# Mutations in a minibinder directed at an EthD family reductase

The target was an EthD family reductase from Nitriliruptoria.

Target sequence: MQSERPPDEAAPEGDVMARFVALYPKPDDVEAFDEYYRTTHLPIAKSWPGMTAYTVTRFSATPRGTEAPYYLMAVAEWQTDEEMAAALRSDAGVASARDAKMMASQFGVTPTMMLGDVF

Starting binder sequence: SVYLSEEAREILSEIGFLVRPDGTFILPFPNGFEFEFTLRNTREFVEDYIELKEERPDSNRPEVRERIRELRELLAELSRAEEEEERRRRLRQ

Modelled complex:
């Protein structure tokens, strides 16, 4: 369905959805981290230009019920790689990186970051 | 290009920055991910970092007070560099 040809002409396919993923290990004080993330970091991240979606997942366990290797995942989406790259270079992208280092200072956790696209 | 003393470059490195020869400030993250900071962004980072250090319960310890003093000297150098960069930009116009 998603890959069906357009009705009038074939346009060059570009990346439809670009993704930025940040994975945070579990902090010692999850309550303080969650409060800070929700009230301080999230508003900064939601200000990224051109972003079409931003979702945050907290992990509780592996499928076997053991501790998950990460505590929190943030996924930001754009329509193209170019828009994502511009957002990461923007003042909002830089402010997000700055705040991630402030979280490292306060809570002892630093995100692992990856770029991707919709396959 | 931005001039910073050897002492300022050491402090920037200790708080996690890389300064490239072309004067680009880089804030690295795990797995090789990096963000490029302008001189202004870097000054703002150092301001926030000082504020966090000053708010710590141990901020009165001599080693923390000395660290804050070093960070304020770095902040002064970054501020002067930012003023010089702005002056050069206006003269080119």

All structures and binding outcomes described here were computed, and none was measured.

## Asn41Gln

Asn41, in the binder's second helix, packed against target Val94. The Asn41Gln variant was predicted to bind better. Glutamine kept that contact and added a hydrogen bond to target Asp91, probably because its extra methylene brought the amide within reach. This variant became the parent for subsequent trials.

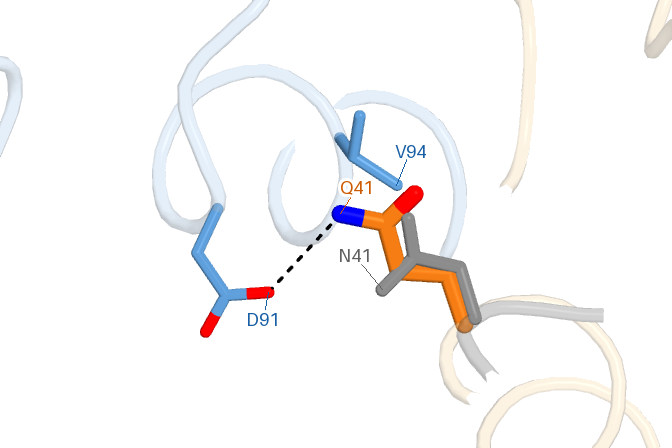
Asn41Gln beside target Asp91 and Val94, with the old side chain gray, the new one orange and target residues blue. In every panel, a dashed line is a polar contact in that particular model; the description keeps to bonds found in a majority of the models.

## Phe35Gly

Phe35, in the binder's third strand, rested on target Ala97 and Met113. When Phe35Gly was introduced, predicted binding was greatly weakened, and no reliable pose emerged. Removing the ring probably emptied a hydrophobic site, and glycine may also have loosened the strand.

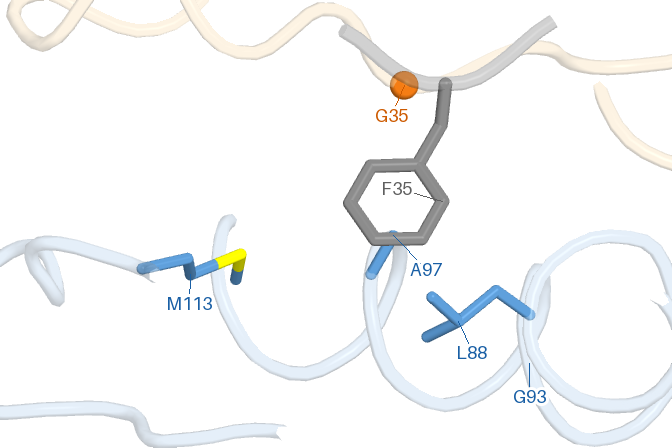
Phe35Gly overlaid on the parent's pose, near target Leu88, Gly93, Ala97 and Met113.

## Asp48Leu

Asp48, in the binder's second helix, formed a salt bridge with target Arg98 and touched Met102. The computed effect of Asp48Leu on affinity was strongly detrimental. The binder could no longer be placed with confidence. Leucine cannot pair with arginine, which suggested that the negative charge mattered here.

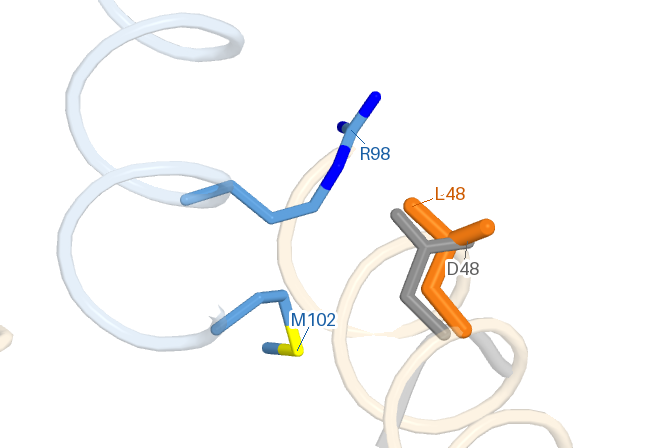
Asp48Leu overlaid on the parent's pose, near target Arg98 and Met102.

## Pro28Glu/Phe35Leu

Pro28, in the binder's second strand, made a backbone hydrogen bond to target Lys101, while Phe35 contacted target Ala97 and Met113. With Pro28Glu/Phe35Leu, the binder was expected to bind much less strongly. Glu28 kept the hydrogen bond, but Leu35 packed on target Leu88 instead. Binder Leu27 gained target Ala97, whereas Phe29 lost target Thr110 and Pro111, and Phe33 lost target Leu115. Leucine may have replaced the ring poorly, although neither mutation was tested alone.

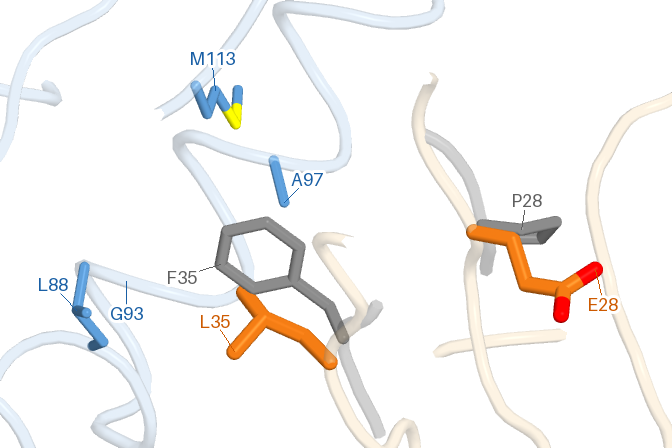
Pro28Glu/Phe35Leu with target Leu88, Gly93, Ala97 and Met113.

## Glu6Pro/Leu52Phe

Glu6, in the binder's first helix, had no lasting target contact, and Leu52, in the second, lay against target Met102 and Gln106. The modelled effect of Glu6Pro/Leu52Phe, judged against the parent, was a reduction in binding. Phe52 kept both contacts and added target Ser105, while Pro6 made none. The contacts did not explain the decline; proline may have disturbed its helix.

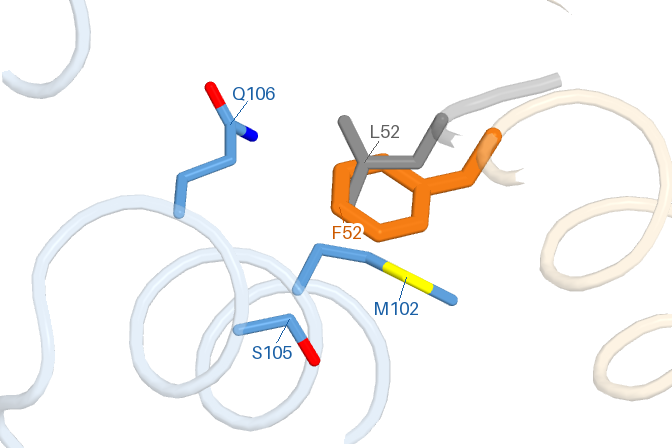
Leu52Phe beside target Met102, Ser105 and Gln106.

## Asn31Gly/Phe33Val

Binder loop residue Asn31 grazed target Thr112, and Phe33, in the third strand, packed on target Phe20, Met113 and Leu115. Asn31Gly/Phe33Val was predicted to be an affinity-enhancing change. Val33 retained those partners and added target Met114, while Gly31 lightly touched target Thr112, Met113 and Met114. Binder Pro30 gained packing on target Thr112 and a backbone-to-backbone hydrogen bond with Met113. Binder Leu27 reached target Ala97, although Pro28 lost its bond to target Lys101.

Together, a flexible glycine and a smaller, strand-favoring valine may have let the loop settle against the target's strand. Both mutations were carried forward in the new parent.

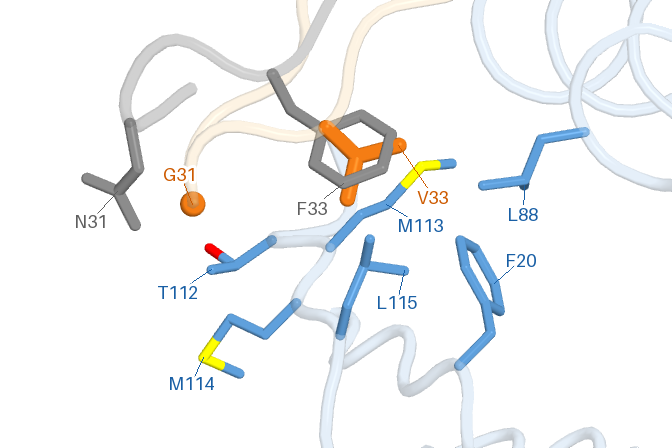
Asn31Gly/Phe33Val with target Phe20, Thr112, Met113, Met114 and Leu115.

## Ile15Leu

Ile15, in the binder's first helix, did not consistently touch the target. The Ile15Leu variant was predicted to bind about as well as the parent. Leu15 likewise made no steady contact, and the loss of packing between binder Leu27 and target Ala97 had little apparent cost. The parent was retained.

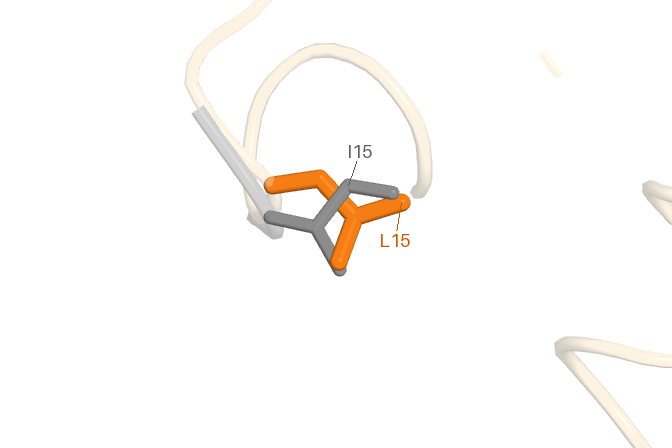
Ile15Leu, with no target residue close enough to show.

## Ala76Glu

Ala76, in the binder's third helix, had no stable partner on the target. Introducing Ala76Glu left computed binding essentially unchanged. Glutamate found no partner either, so the added charge was probably too remote to matter.

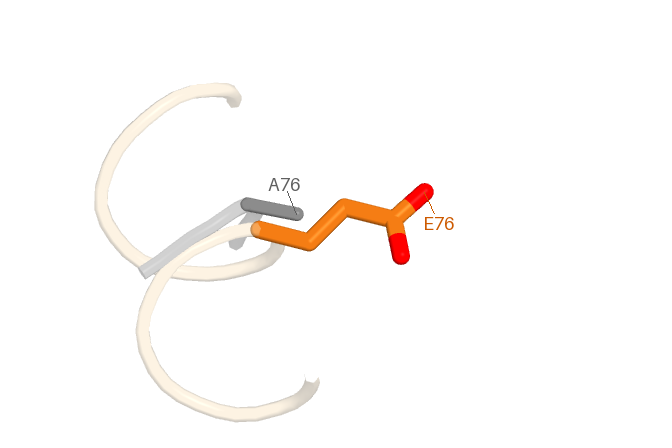
Ala76Glu, with no target residue within drawing range.

## Lys53Glu/Arg56Lys

Lys53, in the binder's second helix, made no steady contact, and Arg56, in the following loop, brushed target Ser105. No appreciable effect on affinity was expected from Lys53Glu/Arg56Lys. Both new side chains hydrogen-bonded to target Ser105, and Lys56 also bonded to its backbone. Such peripheral bonds may merely have replaced bonds to water, and the pair was not adopted.

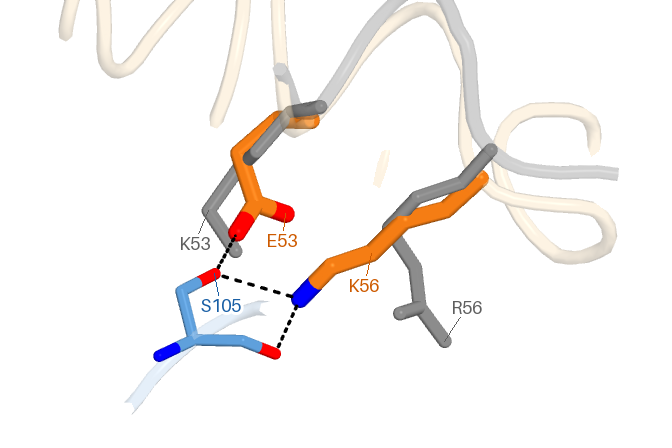
Lys53Glu/Arg56Lys beside target Ser105.

## Phe45Val/Leu52Phe

In the binder's second helix, Phe45 packed on target Arg98, Lys101 and Met102, and Leu52 on target Met102 and Gln106. With Phe45Val/Leu52Phe, the binder was predicted to bind about as strongly as before. Val45 kept only target Arg98, Phe52 traded target Met102 for Ser105, and the backbone of binder Ile15 gained a hydrogen bond to target Lys101. Either the lost packing contributed little or the new contacts offset it.

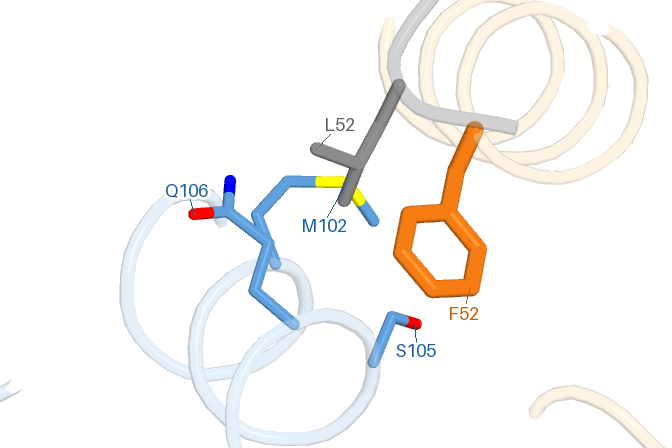
Leu52Phe with target Met102, Ser105 and Gln106.

## Phe29Tyr

Phe29, in the binder's second strand, sat among target Ala97, Ala100, Lys101, Thr110, Pro111 and Met113. Judged against the parent, the modelled effect of Phe29Tyr on binding was neutral. Tyrosine kept this packing except on Lys101 and hydrogen-bonded to the target backbone at Ala97 and Lys101. Binder Glu44 lost its salt bridge to target Arg98, and Asp48 its contact with target Met102. Preserving the aromatic ring probably explained the tolerance.

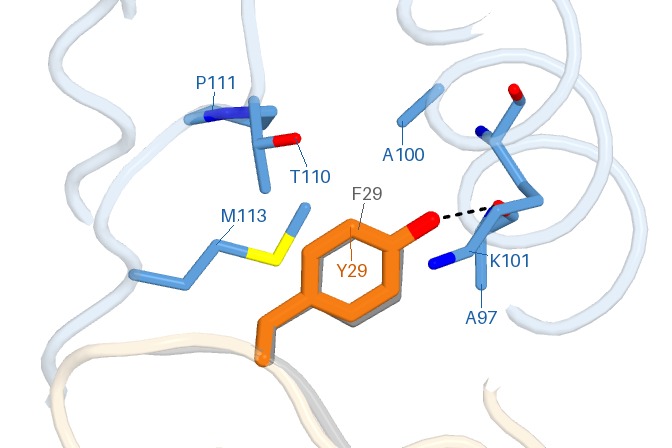
Phe29Tyr among target Ala97, Ala100, Lys101, Thr110, Pro111 and Met113.

## Ile11Val/Leu52Phe

Ile11, in the binder's first helix, lacked a steady target contact, while Leu52 touched target Met102 and Gln106. Ile11Val/Leu52Phe was computed to be a strongly affinity-reducing change. The binder took a different pose, with Phe52 against target Lys46, Met51, Thr52, Ala53 and Tyr54, and Val11 still without a partner. Because Phe52 had been tolerated alongside Val45, the ring alone was an unconvincing cause. Shortening residue 11 may have altered the binder's internal packing.

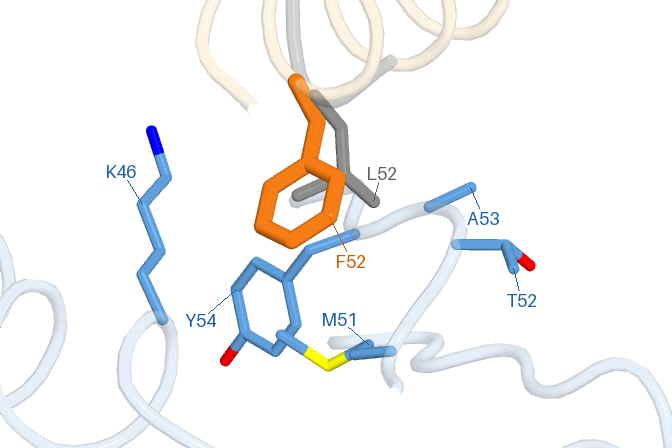
Leu52Phe, with the parent binder overlaid on the variant's pose, near target Lys46, Met51, Thr52, Ala53 and Tyr54.

## Arg56Leu

Binder loop residue Arg56 made only glancing contact with target Ser105. The Arg56Leu variant was predicted to bind about equally well. Leucine skimmed target Ser105 and Gln106, consistent with an undemanding edge position. Binder Phe37 and Glu44 lost their contacts with target Arg98, and Asp48 lost target Met102, without evident penalty.

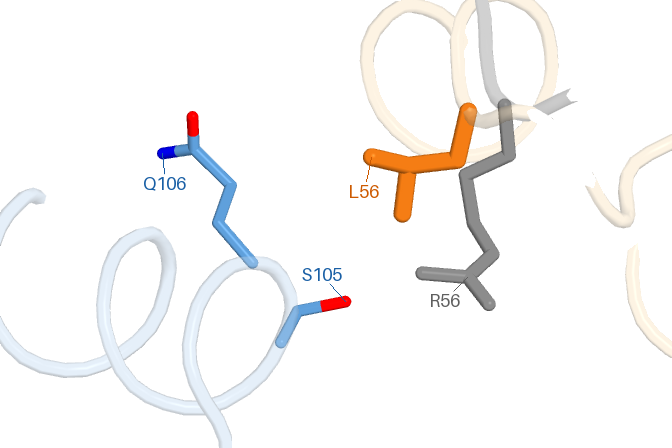
Arg56Leu near target Ser105 and Gln106.

## Phe29Arg/Glu36Arg

Binder Phe29 occupied the site between target Ala97, Pro111 and Met113, whereas Glu36, in the third strand, scarcely reached target Val94. When Phe29Arg/Glu36Arg was introduced, predicted binding fell sharply, leaving no dependable pose. A positive charge in a largely nonpolar site beside target Lys101 was a plausible cause, although Arg36 could also have contributed.

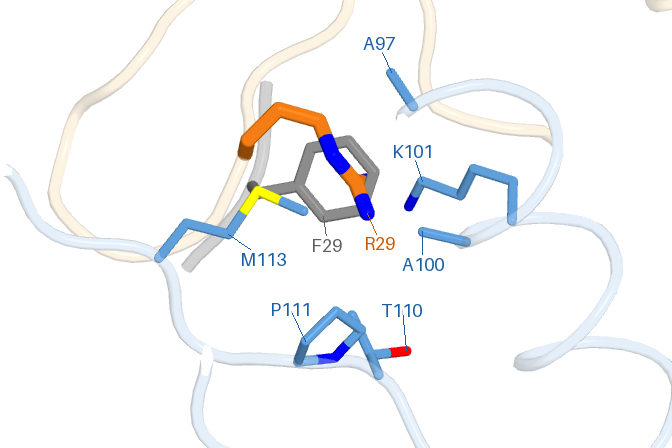
Phe29Arg overlaid on the parent's pose, among target Ala97, Ala100, Lys101, Thr110, Pro111 and Met113.

## Leu27Tyr/Phe29Lys

Leu27, in the binder's second strand, packed on target Ala97 and Lys101, which also contacted binder Phe29. The expected effect of Leu27Tyr/Phe29Lys on affinity was severely detrimental. No convincing complex was obtained. Lysine probably suited the nonpolar site poorly, but crowding by the larger Tyr27 could not be excluded.

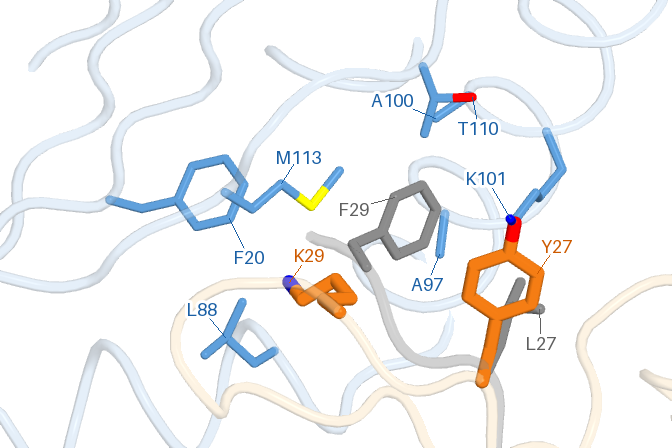
Leu27Tyr/Phe29Lys overlaid on the parent's pose, near target Ala97, Ala100, Lys101 and Met113.

## Phe45Val/Tyr49Glu

Binder Phe45 covered target Arg98, Lys101 and Met102, and Tyr49, one helical turn along, also touched Met102. With Phe45Val/Tyr49Glu, the binder was expected to bind with similar strength. Val45 retained only target Arg98, while Glu49 formed a salt bridge with target Lys101 and a hydrogen bond to Ser105. Target Lys101 also bonded to the backbone of binder Ile15 but lost its packing with binder Phe29. Binder Glu44 and Leu52 gained packing on target Arg98 and Ser105, respectively. Polar contacts may have compensated for the two missing rings.

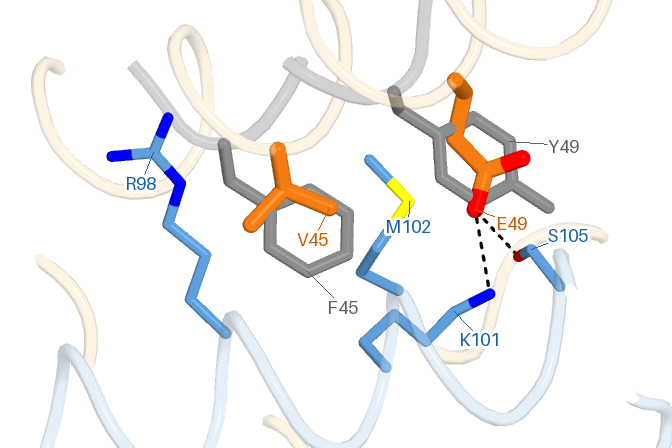
Phe45Val/Tyr49Glu with target Arg98, Lys101, Met102 and Ser105.

## Arg40Lys/Phe45Val

Arg40, in the binder's second helix, had paired with target Asp91 in the starting design but had no steady contact in the parent. Phe45 lay on target Arg98, Lys101 and Met102. The predicted effect of Arg40Lys/Phe45Val on binding was neutral. Lys40 found no partner, Val45 touched only target Arg98, and the bond from the binder's Ile15 backbone to target Lys101 recurred. The ring at position 45 again appeared dispensable.

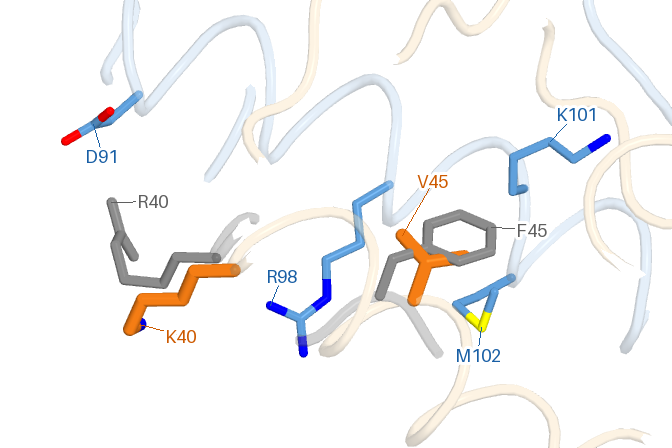
Arg40Lys/Phe45Val with target Asp91, Arg98, Lys101 and Met102.

## Phe29Asn

Binder Phe29 bridged the target's helix at Ala97, Ala100 and Lys101 and its segment at Thr110, Pro111 and Met113. Phe29Asn was modelled as a strongly affinity-reducing change. Asparagine hydrogen-bonded to the target backbone at Pro111 and Met113 but packed only on Met113, and binder Glu44 lost its salt bridge to target Arg98. Taken with Phe29Tyr, this single mutation suggested that hydrogen bonds could not replace a large ring here.

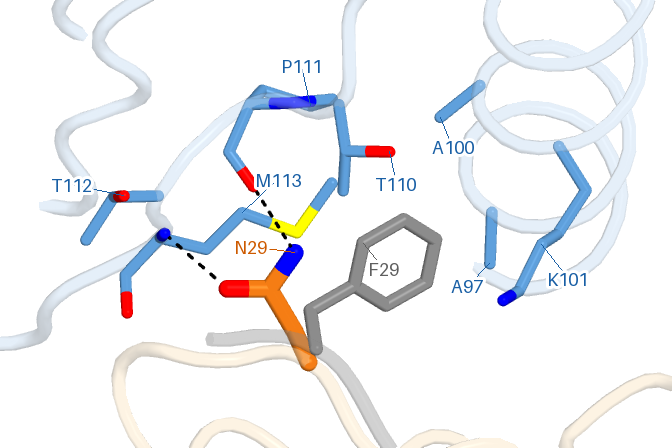
Phe29Asn among target Ala97, Ala100, Lys101, Thr110, Pro111 and Met113.

## Glu36Gln/Arg40Gln

Binder Glu36 only grazed target Val94, and Arg40 had no consistent partner. The Glu36Gln/Arg40Gln variant was predicted to bind about as well as the parent. The glutamines left that pattern unchanged, suggesting that neither charge was important to the interface.

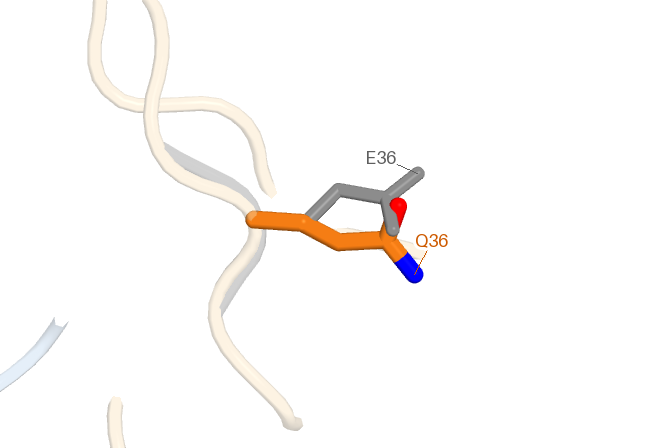
Glu36Gln, with no target residue near enough to be shown.

## Asn31Gly/Phe33Val/Asn41Gln and the target's preferences

The best design overall carried Asn31Gly/Phe33Val/Asn41Gln. It had a confidently modelled interface and was predicted to bind far better than the starting binder.

Final binder sequence: SVYLSEEAREILSEIGFLVRPDGTFILPFPGGVEFEFTLRQTREFVEDYIELKEERPDSNRPEVRERIRELRELLAELSRAEEEEERRRRLRQ

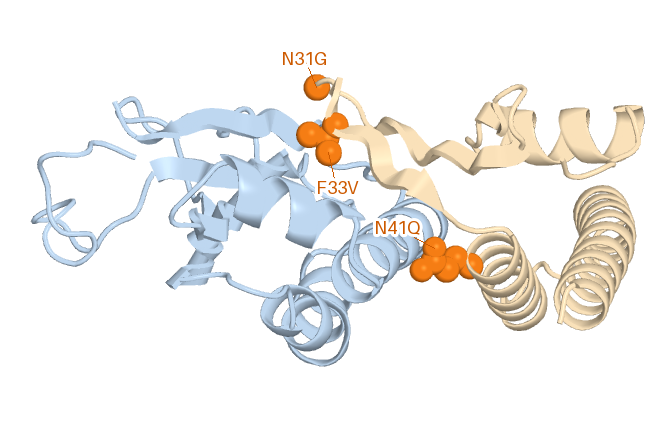
The final complex, with the target pale blue, the binder pale orange and side chains differing from the start shown as orange spheres.

The predictions favored aromatic side chains on the binder's strands: phenylalanine or tyrosine at position 29, between the target's helix and Pro111, and phenylalanine at 35, against target Leu88, Gly93, Ala97 and Met113. Binder Leu27 and Phe37 extended this packing. Gly31 with Val33 was preferred beside the target's strand, where binder Pro30 bonded to the backbone of target Met113.

On the binder's second helix, the predictions favored glutamine at 41, reaching target Asp91, and aspartate at 48, facing target Arg98. Binder Glu44 also paired with that arginine but seemed less important. Positions 36, 40, 45, 49, 53 and 56 tolerated some substitutions without gain, and phenylalanine at 52 appeared in no improved variant. The predictions argued most clearly against replacing the ring at 29 with a small polar or, less certainly, a basic side chain, shrinking residue 35, or exchanging the charge at 48 for a hydrophobic group.